Scientist: How does a nanobody hold a surface where greasy leucines and tyrosine rings lie among charged side chains? That is the problem at this site on the plasmid stabilization system protein ParE, from Pseudomonadota.

The target sequence is: MSAASYRVVFAPEARDQLAELEATIAAAGARQTAVKYVDAIVTFCEQLESFPFRGVPRDDLLPGLRVTHYRGRTVIAYRVTGETVAVLGIYYGGQDYPASFQPDPDD

The starting nanobody is: EVQLVESGGGLVQPGRSLTLSCAASGFTIRNAILGWYRQAPGKQRELVAAILNSVPIYADSVKGRFTISRDNAKNSIYLQMNSLRPEDTALYYCAAFNLLGRRAYWGQGTQVTVSS

Modelled complex:
Amino acid sequence: MSAASYRVVFAPEARDQLAELEATIAAAGARQTAVKYVDAIVTFCEQLESFPFRGVPRDDLLPGLRVTHYRGRTVIAYRVTGETVAVLGIYYGGQDYPASFQPDPDD
Amino acid sequence: EVQLVESGGGLVQPGRSLTLSCAASGFTIRNAILGWYRQAPGKQRELVAAILNSVPIYADSVKGRFTISRDNAKNSIYLQMNSLRPEDTALYYCAAFNLLGRRAYWGQGTQVTVSS
């Protein structure tokens, strides 16, 4: 059992991607739904404090890269360096904007 | 149709510089891991540099001499190669990996030859 605690930080580009996603959802529907959806993604990323190695290693693409998914729709690219988990990018499919933009409850 | 087209290769003397360009069409590079790879005769293709957003990674052999960059507005990827050496001689490929679609796209390559 690991007792190590990691710090999750968001790179500026990842923060920009979250803001762009929120704006896109808000423009397509309700602002509150957009905020809730983005907050759920942030909360999911913060779980990497406890599970920094849950993502699949993709050193073949970028050395040190790990990739995980939020609800199958959102790709999260990150790296673990020391005790820091740096979220490098957040990629939403974009091809499927549900009318309500409601998060799946089973996460 | 997805295409990556490299340009900027050529014959240069050791110590000189070249800029390679890669124009992407048929997709946006915004959501891709972007890279430059090279293959010398008789060797396997190797990573030269890759970039995710603004975080670059370089092969040890080129660190400090090469700089990868991208321009999302022009949908283009660049490799600035400084202080070129004969061992940098290779066919250079631009590559993009789309994390959402898990597809890899490769250019046809541009030759860089560093010789006296």

Numbering runs sequentially along each chain, without an antibody scheme. What touches what?

Colleague: Every structure and binding outcome here is predicted, not measured. The binder's I33 and F97 rest on target L61, while its L47, L52 and I57 between them cover target L62, P63 and L88. Binder N53 hydrogen-bonds to target Y91 and the L88 backbone, and binder S54 to target E13. The binder's N31, L99 and L100 gather around target Y91.

Scientist: Call the best design so far the reference, and build each mutant on it. What does I33→L do in CDR1?

Colleague: It comes out behind in the prediction. I33 lies against target L61, but with leucine the nanobody has no reliable placement. The side chains are the same size, so shape probably matters here.

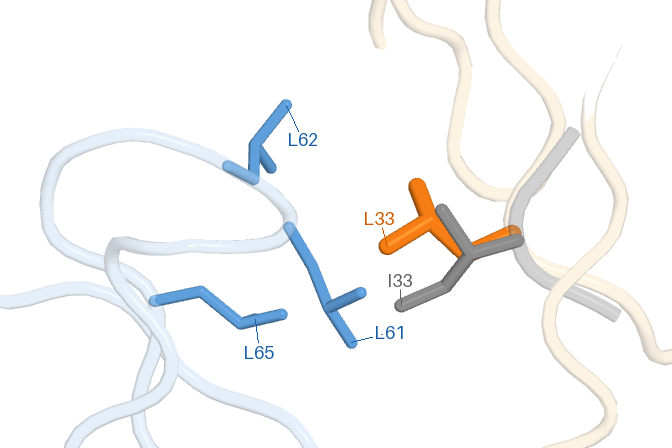
I33→L near target L61, L62 and L65, with the old side chain gray, the new one orange and target residues blue. Dashes in these pictures mark polar contacts in a single prediction; the discussion ignores those that don't recur across predictions.

Scientist: And I51→M, in CDR2?

Colleague: Predicted binding is about the same, so the reference stays. Either residue only grazes target L62. Binder L52 loses its own contact with that leucine, at no apparent cost.

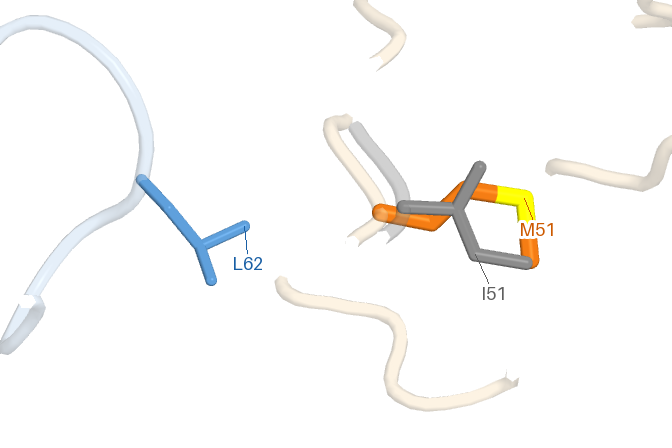
I51→M beside target L62.

Scientist: What about I51→V with L100→D in CDR3?

Colleague: The pair is predicted to diminish binding, and no dependable pose emerges. Binder L100 covers target V75, Y91, Y92 and G93, whereas I51 hardly reaches the target. A charge on that largely nonpolar patch is the likelier problem, though neither mutation is isolated.

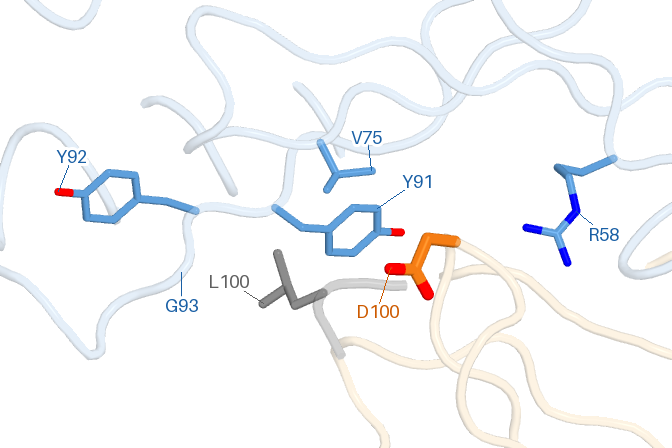
L100→D overlaid on the reference pose, with target V75, Y91, Y92 and G93.

Scientist: How about R30→Y and I33→V, both in CDR1?

Colleague: They come out level in the prediction and are not kept. R30 has no steady partner, while tyrosine hydrogen-bonds to Q17 on a target helix. Valine preserves the contact with target L61, and binder L52 loses target L62. These effects may cancel, or each may be small.

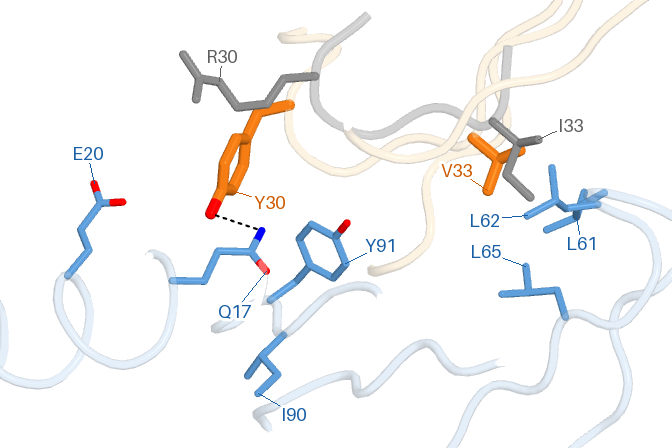
R30→Y and I33→V with target Q17, E20, L61 and their neighbors.

Scientist: Suppose A50→R in CDR2 accompanies L100→F.

Colleague: That mutant falls behind in the prediction and cannot be placed with confidence. Binder A50 just brushes target L61 and L62, and L100 sits on the patch around target Y91. Both replacements are bulkier, and arginine brings charge toward leucines, so either could be responsible.

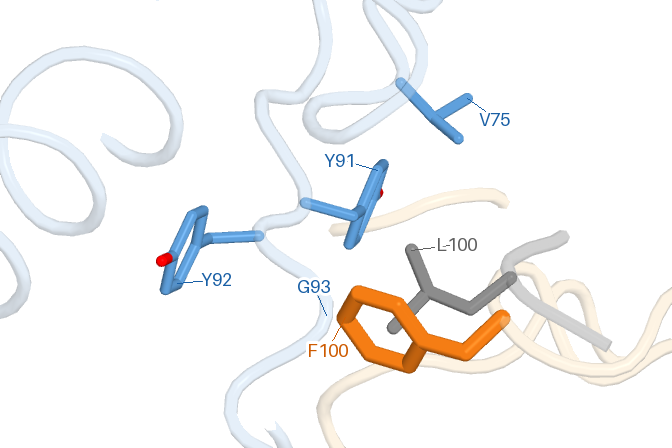
L100→F overlaid on the reference pose, with target V75, Y91, Y92 and G93.

Scientist: What happens with F97→Y and A104→W in CDR3?

Colleague: Together they are predicted to boost binding, and this mutant becomes the reference. Tyrosine keeps phenylalanine's contact with target L61, and tryptophan now reaches that leucine too, where alanine had no lasting contact. Enclosing a loop leucine with aromatic rings plausibly buries more nonpolar surface, but the credit belongs to the pair.

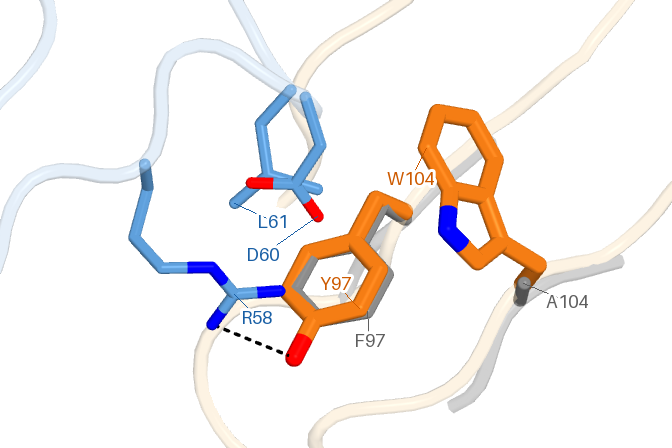
F97→Y and A104→W with target R58, D60 and L61.

Scientist: And L100→F alone?

Colleague: It is predicted to diminish binding. In this reference, L100 lies on target Y91 and Y92; with phenylalanine the pose becomes uncertain. Being hydrophobic seems insufficient here, perhaps because a rigid ring cannot fit where leucine does.

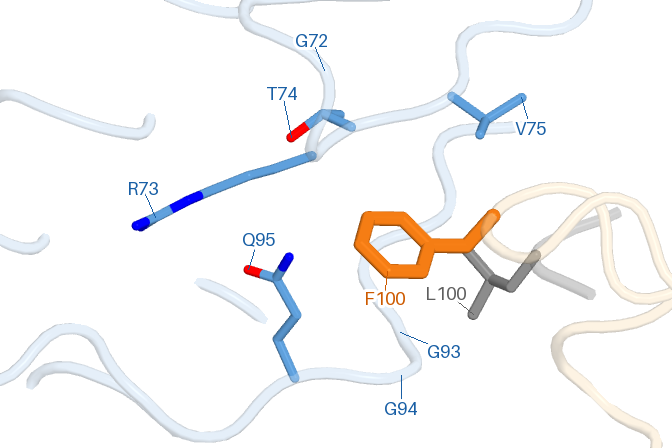
L100→F near target R73, V75, G93 and their neighbors.

Scientist: In CDR2, what does S54→Y give?

Colleague: The prediction puts it behind the reference. Serine hydrogen-bonds to E13 on the target helix, whereas tyrosine only skims target P12 and E13. The large ring apparently offers little in exchange for that bond.

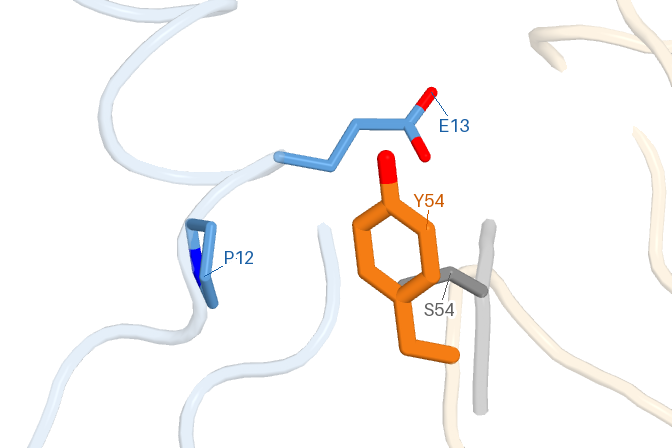
S54→Y beside target P12 and E13.

Scientist: How does I33→M fare?

Colleague: It comes out behind in the prediction. Methionine still meets target L61, and binder L52 gains target L65. However, binder L47 leaves target P63, and binder R102 loses the hydrogen bond it makes to target H69 in the reference. The longer chain may shift how the nanobody sits.

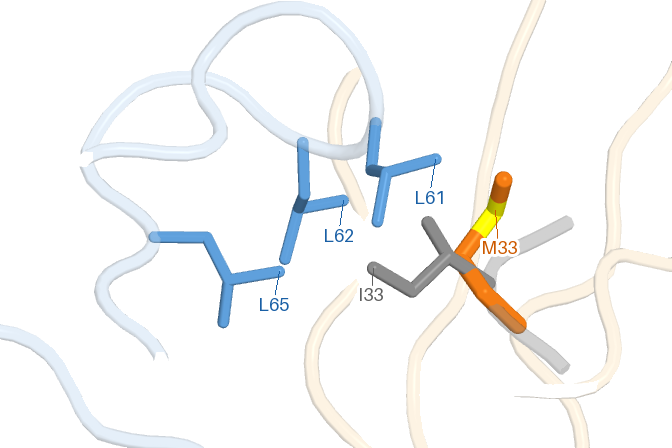
I33→M with target L61, L62 and L65.

Scientist: And I33→V by itself?

Colleague: It comes out ahead in the prediction and joins the reference. Both residues touch target L61, so the contacts do not explain the gain. Valine keeps isoleucine's branch near the backbone, which leucine and methionine lack, with less bulk. Its earlier level result came with R30→Y and a different CDR3, either of which might mask a benefit.

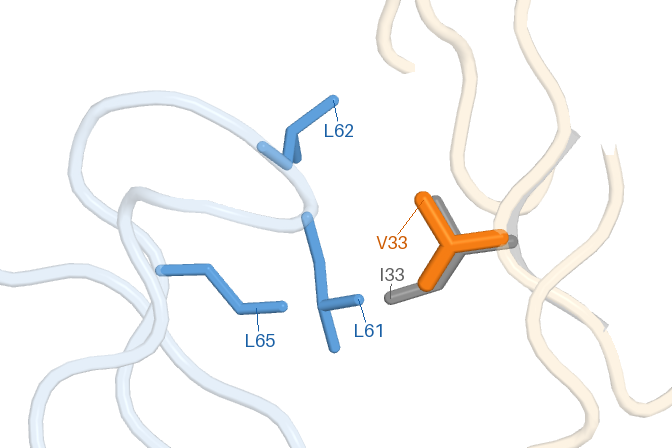
I33→V with target L61, L62 and L65.

Scientist: What about S54→H with R102→N in CDR3?

Colleague: Predicted binding holds about steady, and the reference is unchanged. Histidine leans on target E13 in place of serine's hydrogen bond, while asparagine loses arginine's bond to target H69. Neither bond looks indispensable, although histidine's packing may compensate.

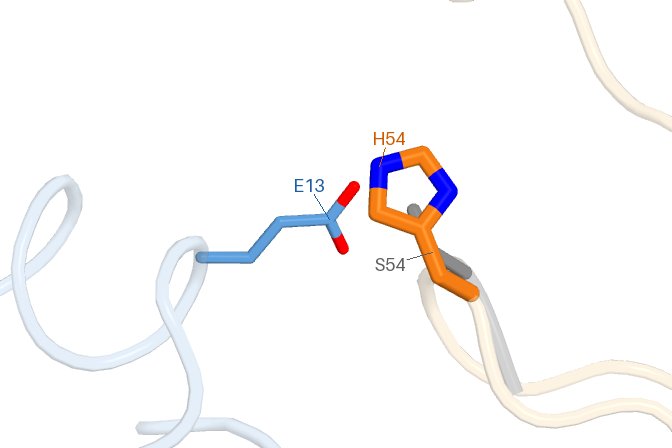
S54→H beside target E13.

Scientist: Take L52→D with S54→K, both in CDR2.

Colleague: They are predicted to diminish binding sharply, leaving no trustworthy pose. In the reference, L52 rests on L88 in a target strand, and S54 bonds to target E13. Burying aspartate against leucine would be costly, and lysine may be too long despite its complementary charge. Their shares cannot be separated.

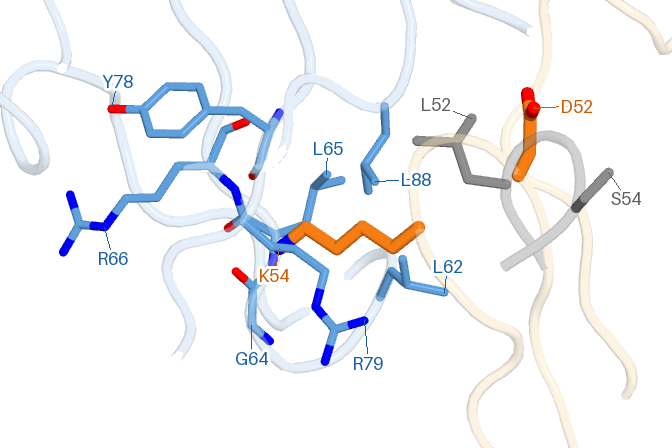
L52→D and S54→K overlaid on the reference pose, near target L62, L65, R79 and L88.

Scientist: What of V33→Q with I57→R in CDR2?

Colleague: This mutant lands far behind in the prediction, with its placement unresolved. V33 contacts target L61, and I57 contacts target L62 and P63. Both mutations put longer, polar side chains against that nonpolar stretch of loop, which probably cannot repay their loss of water.

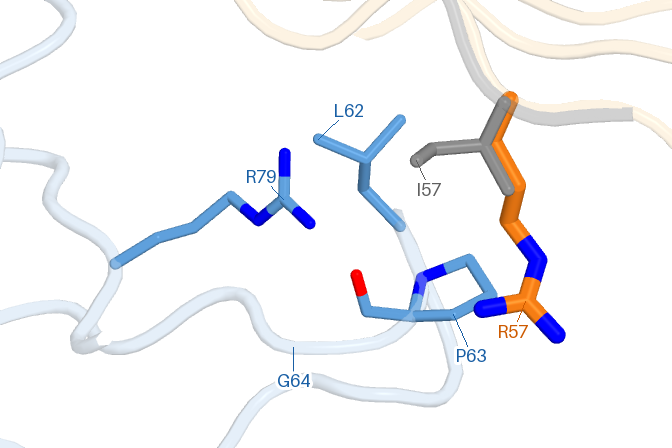
I57→R overlaid on the reference pose, with target L62, P63, G64 and R79.

Scientist: And I57→A?

Colleague: It is predicted to boost binding and is carried forward. Alanine still reaches target L62 and P63, and binder Y97 now also lies against target R58. A smaller side chain may let the nanobody settle more snugly onto the loop.

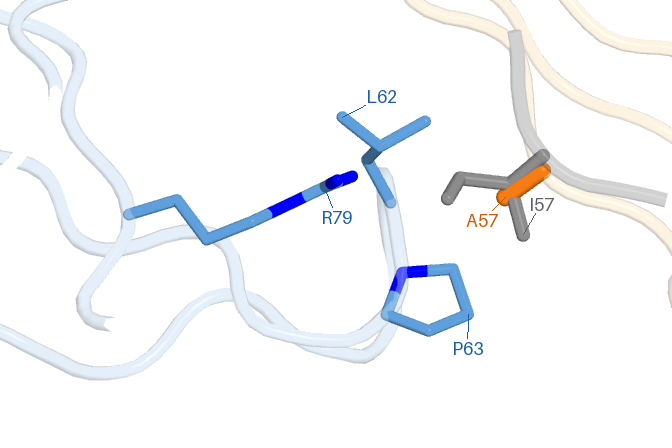
I57→A with target L62, P63 and R79.

Scientist: What do A32→S in CDR1 and G101→S in CDR3 do?

Colleague: They come out ahead in the prediction, and both enter the reference. Neither position has a persistent target contact before or after, so the contacts offer no explanation. An effect on the binder's loop shapes is possible, but that is conjecture.

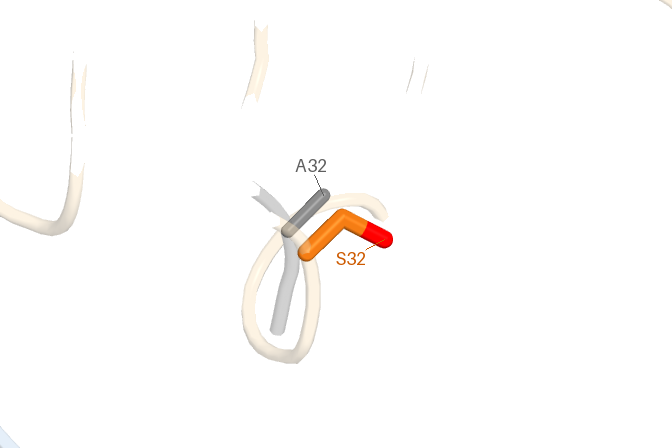
A32→S, with no target residue near enough to draw.

Scientist: How about Y97→D?

Colleague: The prediction places it far behind. Tyrosine hydrogen-bonds to target R58 and presses on target L61. Aspartate forms a salt bridge with that arginine and still touches the leucine, but an ion pair apparently cannot replace the ring's broad nonpolar face.

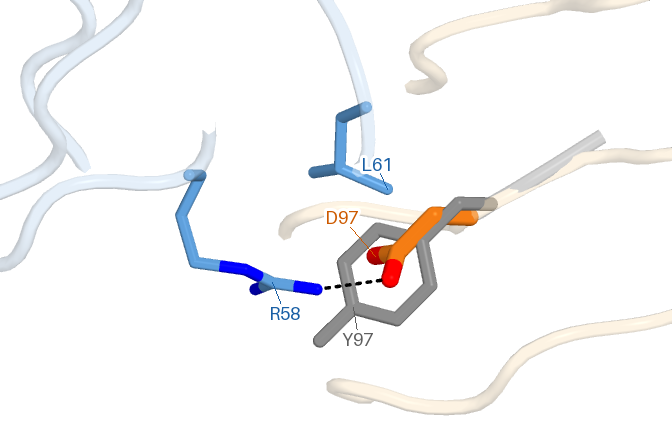
Y97→D with target R58 and L61.

Scientist: And Y97→V with L100→I?

Colleague: That combination is predicted to diminish binding greatly. Valine retains target L61 but loses the bond to target R58. Isoleucine touches target Y91 and G93, where leucine touched Y91 and Y92. Losing the ring would fit the aspartate result, though the altered branching at binder position 100 may also hurt.

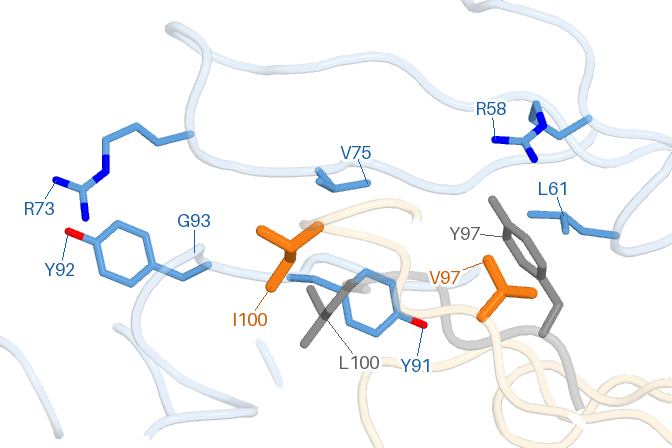
Y97→V and L100→I with target R58, L61, Y91, Y92 and G93.

Scientist: What follows from L99→T and R102→L in CDR3?

Colleague: They come out far behind in the prediction. Threonine stays on target Y91, and the bond from binder R102 to target H69 disappears. New contacts from binder L47 to target P63 and binder L52 to target L65 do not rescue it. Since the mutant containing R102→N loses the same bond and stays level, suspicion falls on the smaller, more polar threonine, or on the new leucine itself.

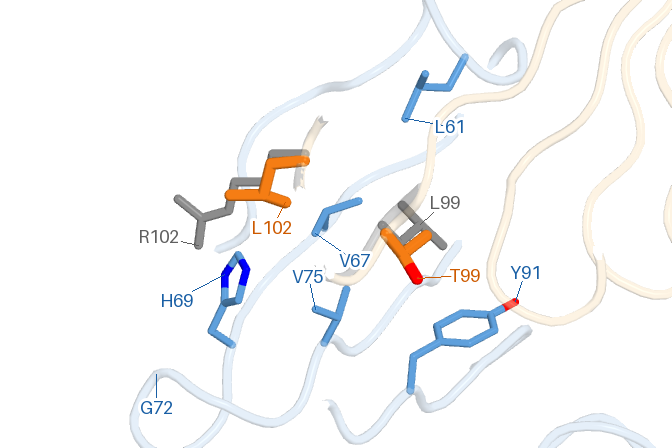
L99→T and R102→L near target H69, V75 and Y91.

Scientist: And N53→G in CDR2 with Y97→F?

Colleague: The prediction is essentially a tie, so the reference stands. Glycine gives up asparagine's hydrogen bonds to target Y91 and the L88 backbone, and scarcely reaches target E13, which also loses its bond from binder S54. Phenylalanine keeps target L61 without bonding to target R58. The contacts do not explain such tolerance, but it suggests that the ring at position 97 matters more than the hydroxyl.

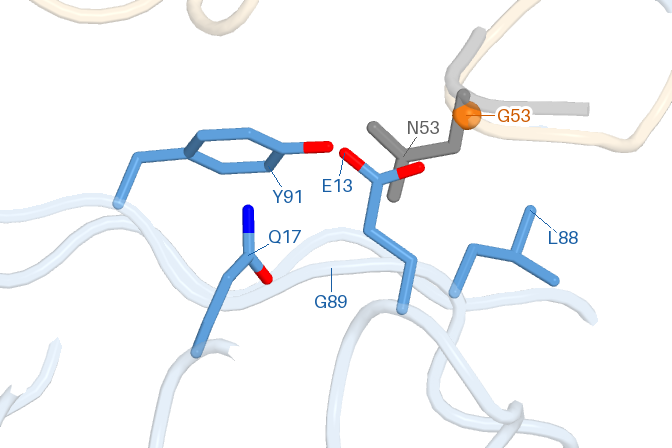
N53→G with target E13, Q17, L88, G89 and Y91.

Scientist: Which design is best overall?

Colleague: The one carrying A32→S, I33→V, I57→A, F97→Y, G101→S and A104→W. It comes out far ahead of the start in the prediction, with a confidently modelled interface that includes a salt bridge from binder R30 to target E20.

Its sequence is: EVQLVESGGGLVQPGRSLTLSCAASGFTIRNSVLGWYRQAPGKQRELVAAILNSVPAYADSVKGRFTISRDNAKNSIYLQMNSLRPEDTALYYCAAYNLLSRRWYWGQGTQVTVSS

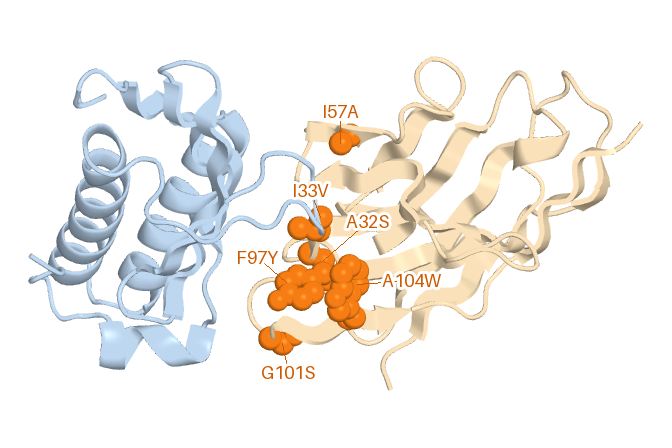
The final complex, with the target pale blue, the binder pale orange and side chains that differ from the start as orange spheres.

Scientist: So what does this target want from a binder?

Colleague: The predictions favor closely fitted nonpolar cover for the target's L61 to P63 loop. On the binder, that means a compact valine at 33, a small alanine at 57 and an aromatic ring at 97, with tryptophan at 104 favored in combination with Y97. They also favor keeping binder L52 against target L88, and binder L99 and L100 around target Y91, though of those leucines only L100 is changed on its own. The serines at 32 and 101 are favored as a pair, for reasons the contacts leave open.

The polar contacts from binder N53, S54 and R102 look more negotiable, since each can be lost in some combination with little predicted change. The predictions disfavor leucine or methionine at 33, tyrosine at 54, phenylalanine at 100 and loss of the ring at 97. Mutants that set charged or polar side chains in place of the main nonpolar contacts consistently fall behind in predicted binding, even when a salt bridge forms.